# Fitting a nanobody to the C-terminal tail of RnpM

This site posed a mixed chemical problem: a binder had to cover proline, methionine and leucine side chains while accommodating nearby acids, lysines and exposed backbone, all of which are costly to take out of water. The target was the RNase P modulator RnpM from Pseudoramibacter alactolyticus. Every structure and outcome here was predicted computationally, and none was tested in the lab.

Target: MMKKIPMRTCIACKEKQPKKDLIRIVYNETEGLTYDLTGKKNGRGAYICQNLQCLDKLKKETIQSALKQSIGNEAFDQLIVALRKEIQPM

Starting nanobody: EVQLVESGGGLVRAGGSLRLSCAASLRFSFSPGQKFGWFRQDPGKEREFVAAIAVSGDVTSYPDSVKGRFTISKDNARNAVYLQMNNLKPEDTAVYYCAVRVRDPGSGDHTIYWGQGTQVTVSS

Predicted starting complex, target first:
């Protein structure tokens, strides 16, 4: 039987993708709101596609709902800036 | 610290195919957050983005000018990245550069390391 590939839903476009193709967003008390390239950061995870189209659709309220965590405007803005830099093709 | 060596360039007729290879130095290991890419440059012009692949997963990016004709791939075991170029056109003639984007330690910035380039010439 073939090994099952972990799948997750992108919180922006709502499509299922292999987890390895998504960026994980987390909140924890140590780091606050951040993204996680390793899968090892503590906290509930939410996932987004690695493209600017999905990033541009992402709203603070969507992250709050997915992480079950209140998110400040500054933290959200800083996350978006960091993700935009990470998602660039190069 | 990282060295990239391109190979596979050459002369090919329009409509033909070439496969470029990019070998990273033996001590370099692929890790999450890295991206590999190919750029090309005509004399007197700026380098043009051609393809990128994220090391984590299989996410790729291409400009419209090559989409559907070029395919980037990676081989972690061989420490290598490839560019398959099909249906080549004279306007694809350029020096092709392999590149890797690496996160700087202790910051949110990235550094791009470049290879020396390999010539691709497409004749009519």
């Amino acid at each position: 039987m073939m090994k099952k590939i972990p799948m997750r839903t992108c919180i922006a476009c709502k499509e299922k993708q292999p987890k390895k193709d998504l960026i994980r967003i987390v909140y924890n008390e140590t780091e606050g709101l951040t993204y996680d390239l390793t899968g090892k950061k503590n906290g509930r995870g939410a996932y987004i596609c690695q493209n600017l189209q999905c990033l541009d659709k992402l709203k603070k309220e969507t992250i709050q709902s997915a992480l079950k965590q209140s998110i400040g405007n500054e933290a959200f803005d800083q996350l978006i800036v960091a993700l935009r830099k990470e998602i660039q093709p190069m | 610290e990282v060295q990239l060596v391109e190979s596979g360039g050459g002369l090919v007729r329009a409509g033909g195919s070439l496969r470029l290879s990019c070998a990273a130095s033996l001590r370099f290991s692929f890790s999450p957050g890295q991206k590999f890419g190919w750029f090309r440059q005509d004399p007197g012009k700026e380098r043009e983005f051609v393809a990128a692949i994220a090391v984590s997963g299989d996410v790729t990016s291409y400009p419209d000018s090559v989409k559907g004709r070029f395919t980037i791939s990676k081989d972690n075991a061989r420490n290598a990245v490839y560019l398959q170029m099909n249906n080549l056109k004279p306007e694809d003639t350029a020096v092709y550069y392999c590149a890797v984007r690496v996160r700087d330690p202790g910051s949110g910035d990235h550094t791009i390391y470049w290879g020396q380039g390999t010539q691709v010439t497409v004749s009519s």

Numbering is sequential along each chain and follows no antibody scheme. Each step mutated the running best nanobody and was compared with it.

## Around the target's tail

Step 1 combined Gly57Tyr + Arg101Met. In CDR2, Gly57 only grazed target Lys20 and Asp21. In CDR3, Arg101 hydrogen bonded to the target backbone at Lys85, Glu86 and Gln88, formed a salt bridge with Glu86 and lay against Met90. The modelled interface deteriorated sharply, leaving no reliable binding pose. Losing arginine's polar network was a likely cause, though the tyrosine could have contributed.

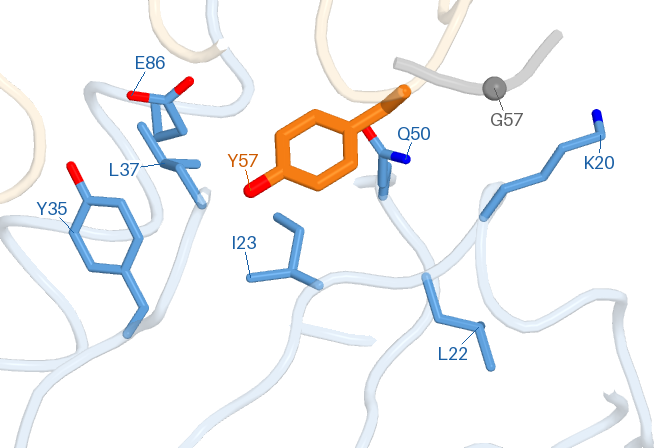
Gly57Tyr, with the old side chain in gray, the new one in orange, and target residues including Lys20, Gln50 and Glu86 in blue. In every panel, a dashed line is a polar contact in that particular model; the description keeps to bonds found in a majority of the models.

Step 2 changed the same tail-binding arginine alone, with Arg101Gln. The modelled interaction got far weaker, and again the nanobody could not be placed with confidence. Glutamine can donate hydrogen bonds but is shorter and neutral, suggesting that this position needed arginine's reach, charge or both.

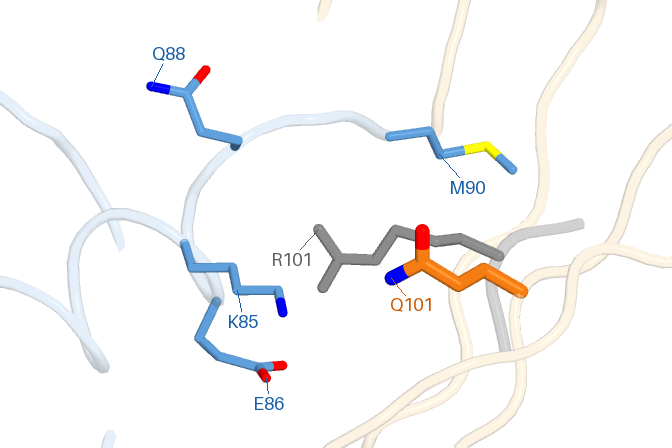
Arg101Gln with target Lys85, Glu86, Gln88 and Met90.

Step 3, Ala52Tyr, enlarged a CDR2 residue that rested against target Pro89 and Met90. A large deterioration of the modelled interface followed. No dependable pose emerged, probably because a ring could not fit where the tail had met a methyl group.

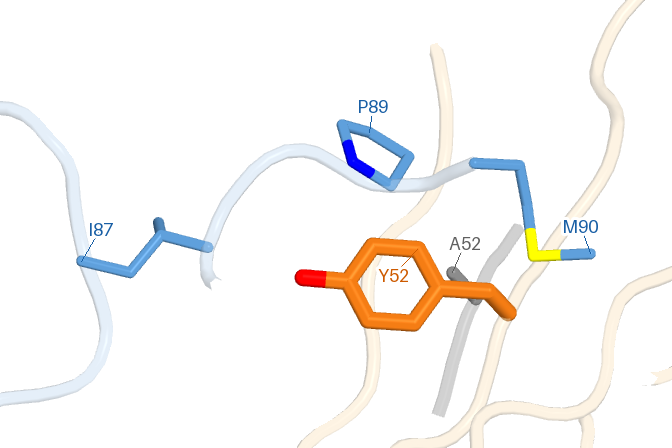
Ala52Tyr with target Ile87, Pro89 and Met90.

## CDR2 and the target's Lys20 and Asp21

Step 4 paired Ala54Leu + Asp58Thr. Ala54 had marginal contact with target Gln50. Asp58 formed a salt bridge with target Lys20 and a backbone hydrogen bond with target Asp21, whose negative charge sat close to its own. The modelled interface improved, and this became the running best.

Thr58 gave up the salt bridge, kept the backbone bond and added another hydrogen bond to target Asp21, while Leu54 only skimmed target Lys20, Asp21 and Gln50. Some contacts elsewhere disappeared, including that of binder Val59 with target Gln50. Replacing repulsion with a hydrogen bond was a plausible explanation, but neither mutation was tried alone.

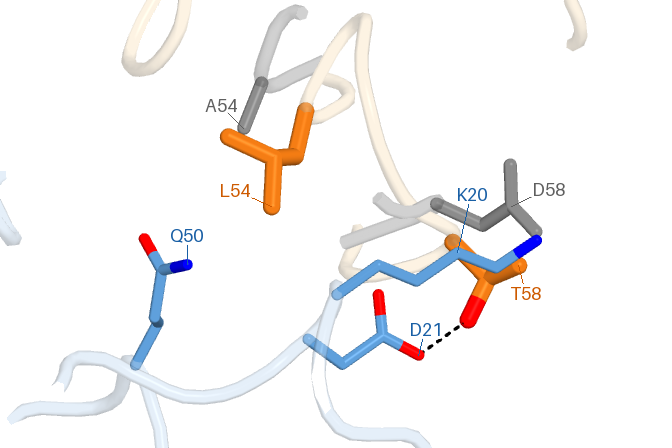
Ala54Leu + Asp58Thr with target Lys20, Asp21 and Gln50.

In step 5, Thr58Ile + Val59Thr replaced that threonine and a valine that leaned on target Asp21. The modelled interaction became much weaker. Ile58 lay against target Ile5 and Pro18, and Thr59 took over the hydrogen bonds to target Asp21. Meanwhile, binder Ala52 lost target Pro89 and Met90, and binder Phe49 also lost Met90. The loop may have shifted to satisfy the acid at the expense of tail packing.

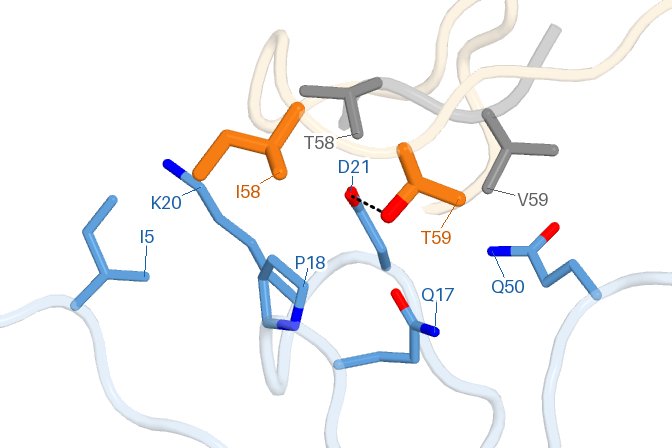
Thr58Ile + Val59Thr with target residues including Ile5, Pro18 and Asp21.

Step 6 was Ser56Gln, at a position just brushing target Lys20. The modelled interaction got stronger, and the mutation was carried forward. Gln56 made the same faint contact, so the contacts did not explain the gain.

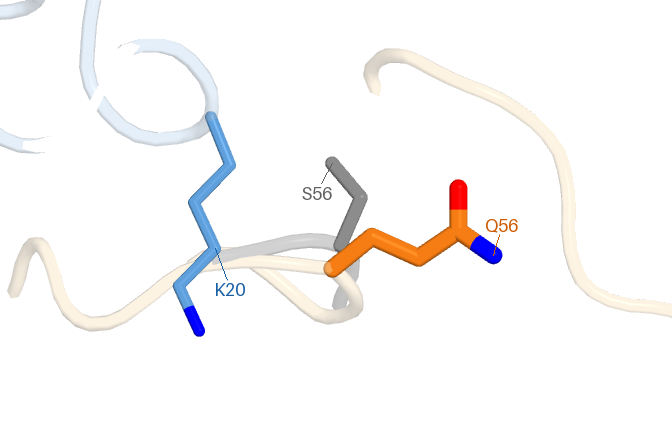
Ser56Gln with target Lys20.

Step 7 tried Val59Leu + Asp109Val. Val59 sat against target Asp21, and Asp109 in CDR3 formed a salt bridge with target Lys85. The modelled interface held about level, and the pair was not kept. Leu59 additionally reached target Gln50, while Val109 had no lasting contact. Either the salt bridge was worth little, as is common for exposed ones, or the extra packing offset its loss.

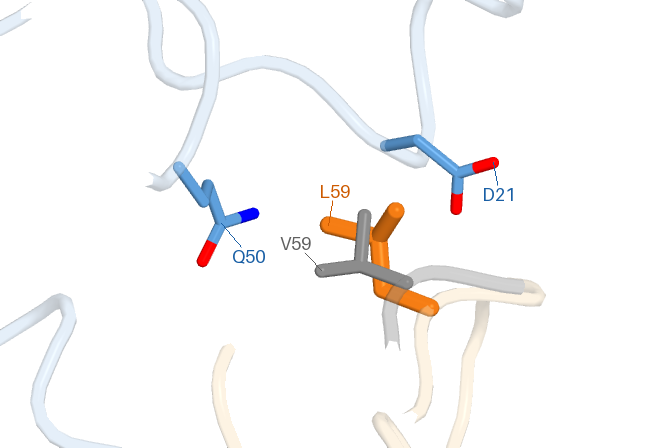
Val59Leu with target Asp21 and Gln50.

Step 8, Leu54Phe + Gly57Tyr, changed two residues in light contact with target Lys20 and Asp21. The modelled interface deteriorated badly, with no trustworthy pose. The rings may have crowded the loop, or it may have needed glycine's backbone freedom. Gly57Tyr had now appeared in two large losses, though never alone.

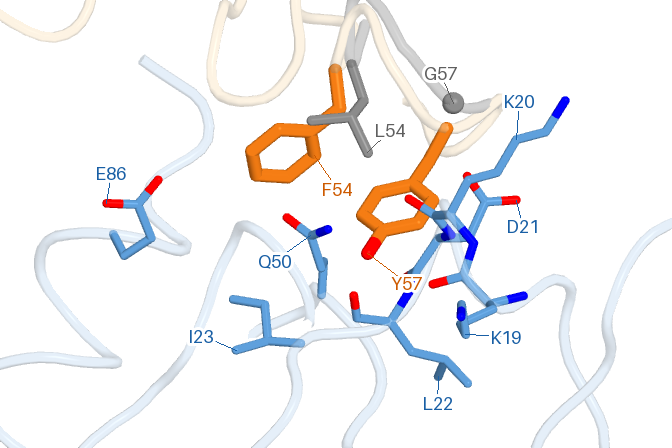
Leu54Phe + Gly57Tyr laid onto the earlier design's pose, with target residues including Lys20, Asp21 and Gln50.

## CDR1, CDR3 and the surface around target Glu86

Step 9, Asp104Asn, neutralized a CDR3 residue with no persistent target contact. The modelled interaction was essentially unchanged, and the running best stayed. Asn104 found no partner either, so this charge seemed unimportant.

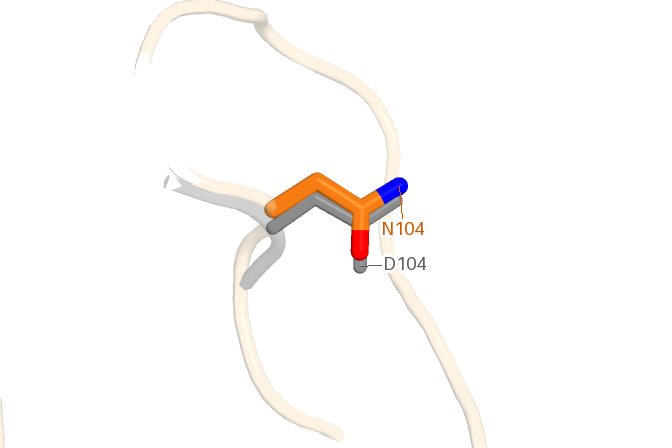
Asp104Asn, with no target residue near enough to draw.

Step 10 brought Lys35His + Leu54Lys. Lys35 in CDR1 hydrogen bonded to the target backbone at Ile87 and Gln88, while Leu54 sat loosely by target Lys20, Asp21 and Gln50. The result was a far weaker modelled interaction.

Both new residues hydrogen bonded to target Glu86. His35 also bonded to the target backbone at Gln88 and Pro89, and Lys54 to target Gln50. However, Glu86 lost its salt bridge to binder Arg101 and its hydrogen bond to binder His110. The newcomers may have displaced more valuable partners of that acid.

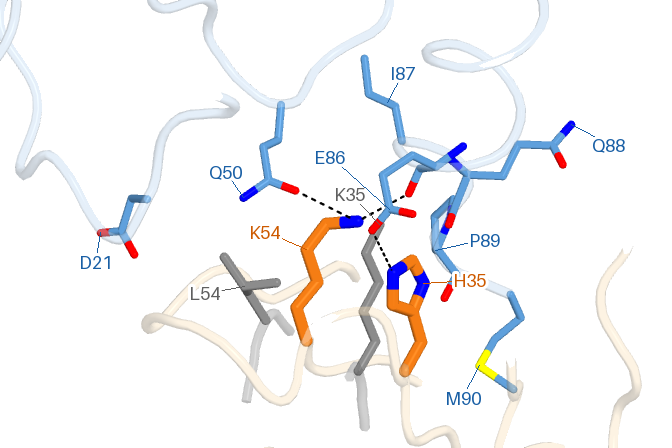
Lys35His + Leu54Lys with target Asp21, Gln50 and Glu86 through Met90.

Step 11 made Val102Ile at a CDR3 position lacking any stable target contact. The modelled interface stayed about the same, and valine was retained. Ile102 did not engage the target either, which probably made the extra carbon harmless.

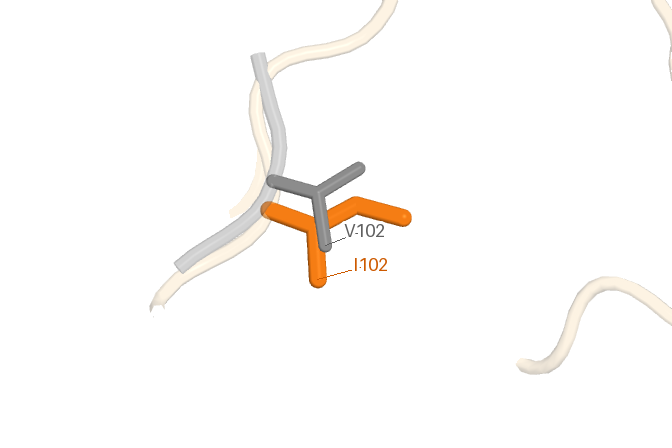
Val102Ile, with no target residue within drawing range.

Step 12 joined Ala52Gly + Arg103Met. Ala52 supported target Pro89 and Met90. Arg103 lay along target Tyr35 and Leu37, hydrogen bonded to that tyrosine and formed a salt bridge with target Glu86. The modelled interaction weakened greatly. Gly52 made no consistent contact, and Met103 only grazed target Leu37. Either loss could have been responsible.

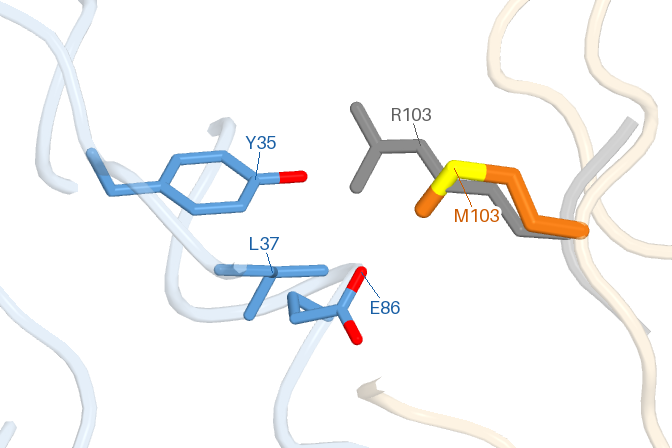
Arg103Met with target Tyr35, Leu37 and Glu86.

## The rim around target Met90

Step 13, Gly37Ala + Ile112Val, altered two residues that scarcely reached target Met90. The modelled interface deteriorated steeply. Both new side chains packed against Met90, but binder Phe49 and Ala52 lost it, and binder Ser61 lost target Pro89. The tail appeared to have settled into a less favorable position.

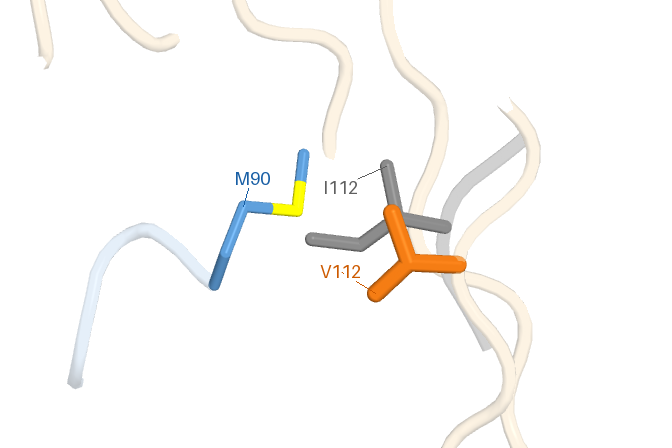
Ile112Val with target Met90.

Step 14 introduced Ser29Gly + Phe36Ala in CDR1. Ser29 had no regular target contact, and Phe36 only a glancing one with target Met90. The modelled interface improved, and both mutations joined the running best. The contacts were unchanged and offered no explanation, although a subtle change in loop shape was possible.

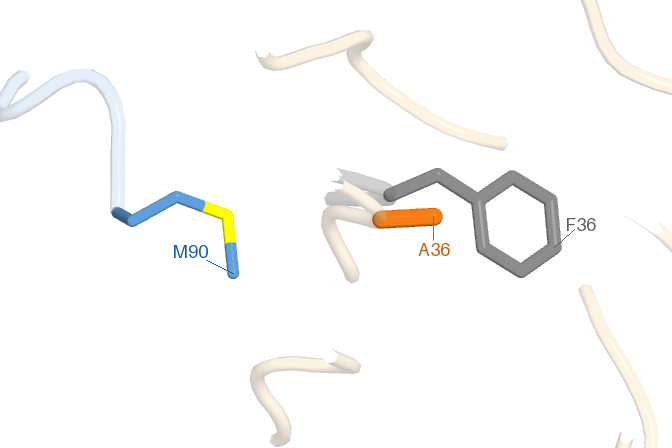
Phe36Ala with target Met90.

## The edge at target Tyr35 and Leu37

Step 15 combined Gly33Pro + Val59Thr. Gly33 lightly touched target Leu37 and Glu86, and Val59 rested on target Asp21. The modelled interaction got weaker, so the pair was dropped. Thr59 hydrogen bonded to that aspartate, but Pro33 had no sustained contact, binder Pro32 lost target Leu37, and binder Arg103 lost target Tyr35. Proline may have reshaped CDR1, though Val59Thr had also been part of an earlier loss.

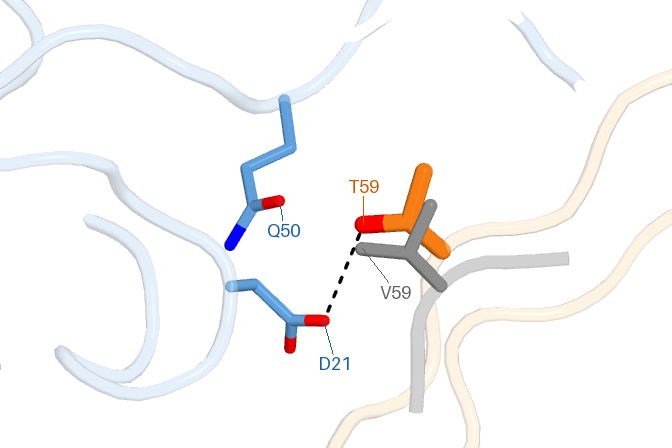
Val59Thr with target Asp21 and Gln50.

Step 16 was Ser31Tyr + Arg103His. Ser31 had no settled target partner, whereas Arg103 engaged target Tyr35, Leu37 and Glu86. The modelled interaction hardly changed, and neither mutation was kept. Tyr31 remained unengaged. His103 lost target Tyr35 but still packed against Leu37 and hydrogen bonded to Glu86. Since Met103 had done little of either, combining packing with a polar bond may have mattered more than the salt bridge itself.

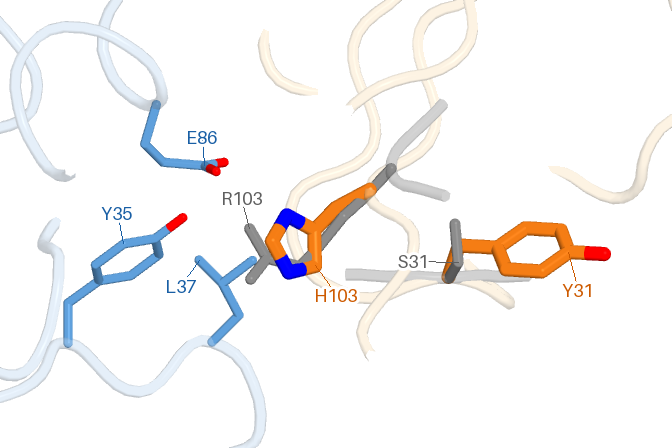
Ser31Tyr + Arg103His with target Tyr35, Leu37 and Glu86.

## The whole interface

The best design overall came from step 14 and carried Ser29Gly + Phe36Ala + Ala54Leu + Ser56Gln + Asp58Thr. Its modelled interface was greatly improved over the start and was predicted with confidence.

Final nanobody: EVQLVESGGGLVRAGGSLRLSCAASLRFGFSPGQKAGWFRQDPGKEREFVAAILVQGTVTSYPDSVKGRFTISKDNARNAVYLQMNNLKPEDTAVYYCAVRVRDPGSGDHTIYWGQGTQVTVSS

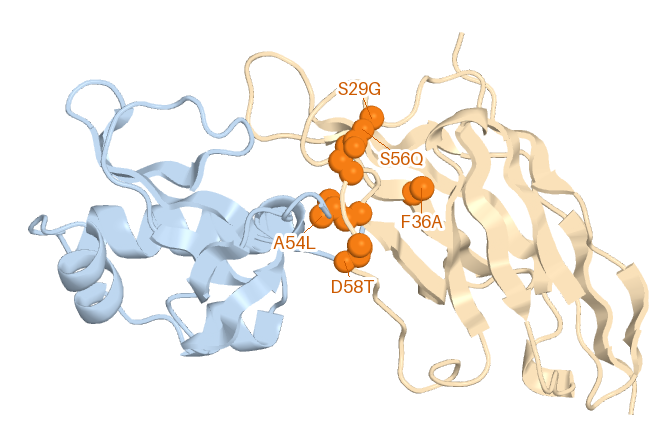
The final complex, with the target in pale blue, the binder in pale orange and side chains that differ from the start as orange spheres.

The predictions favored a binder that held the target's tail with both polar and nonpolar groups. On the polar side, that meant arginine at binder position 101 for target Glu86, supported by His110, and lysine at binder position 35 for the tail backbone. Binder Phe39, Phe49, Ser61 and a small Ala52 seated target Pro89 and Met90. Across from target Asp21, the favored CDR2 had a neutral hydrogen bond donor, Thr58, beside an aliphatic residue at 59. Binder position 103 suited arginine or histidine, each able to pack against target Leu37 while bonding to Glu86.

The predictions argued against replacing Arg101, putting a large ring at binder position 52 and, less cleanly, placing aromatics at 54 and 57. New contacts were also a poor trade when they cost target Glu86 its existing partners or disturbed the packing of the tail.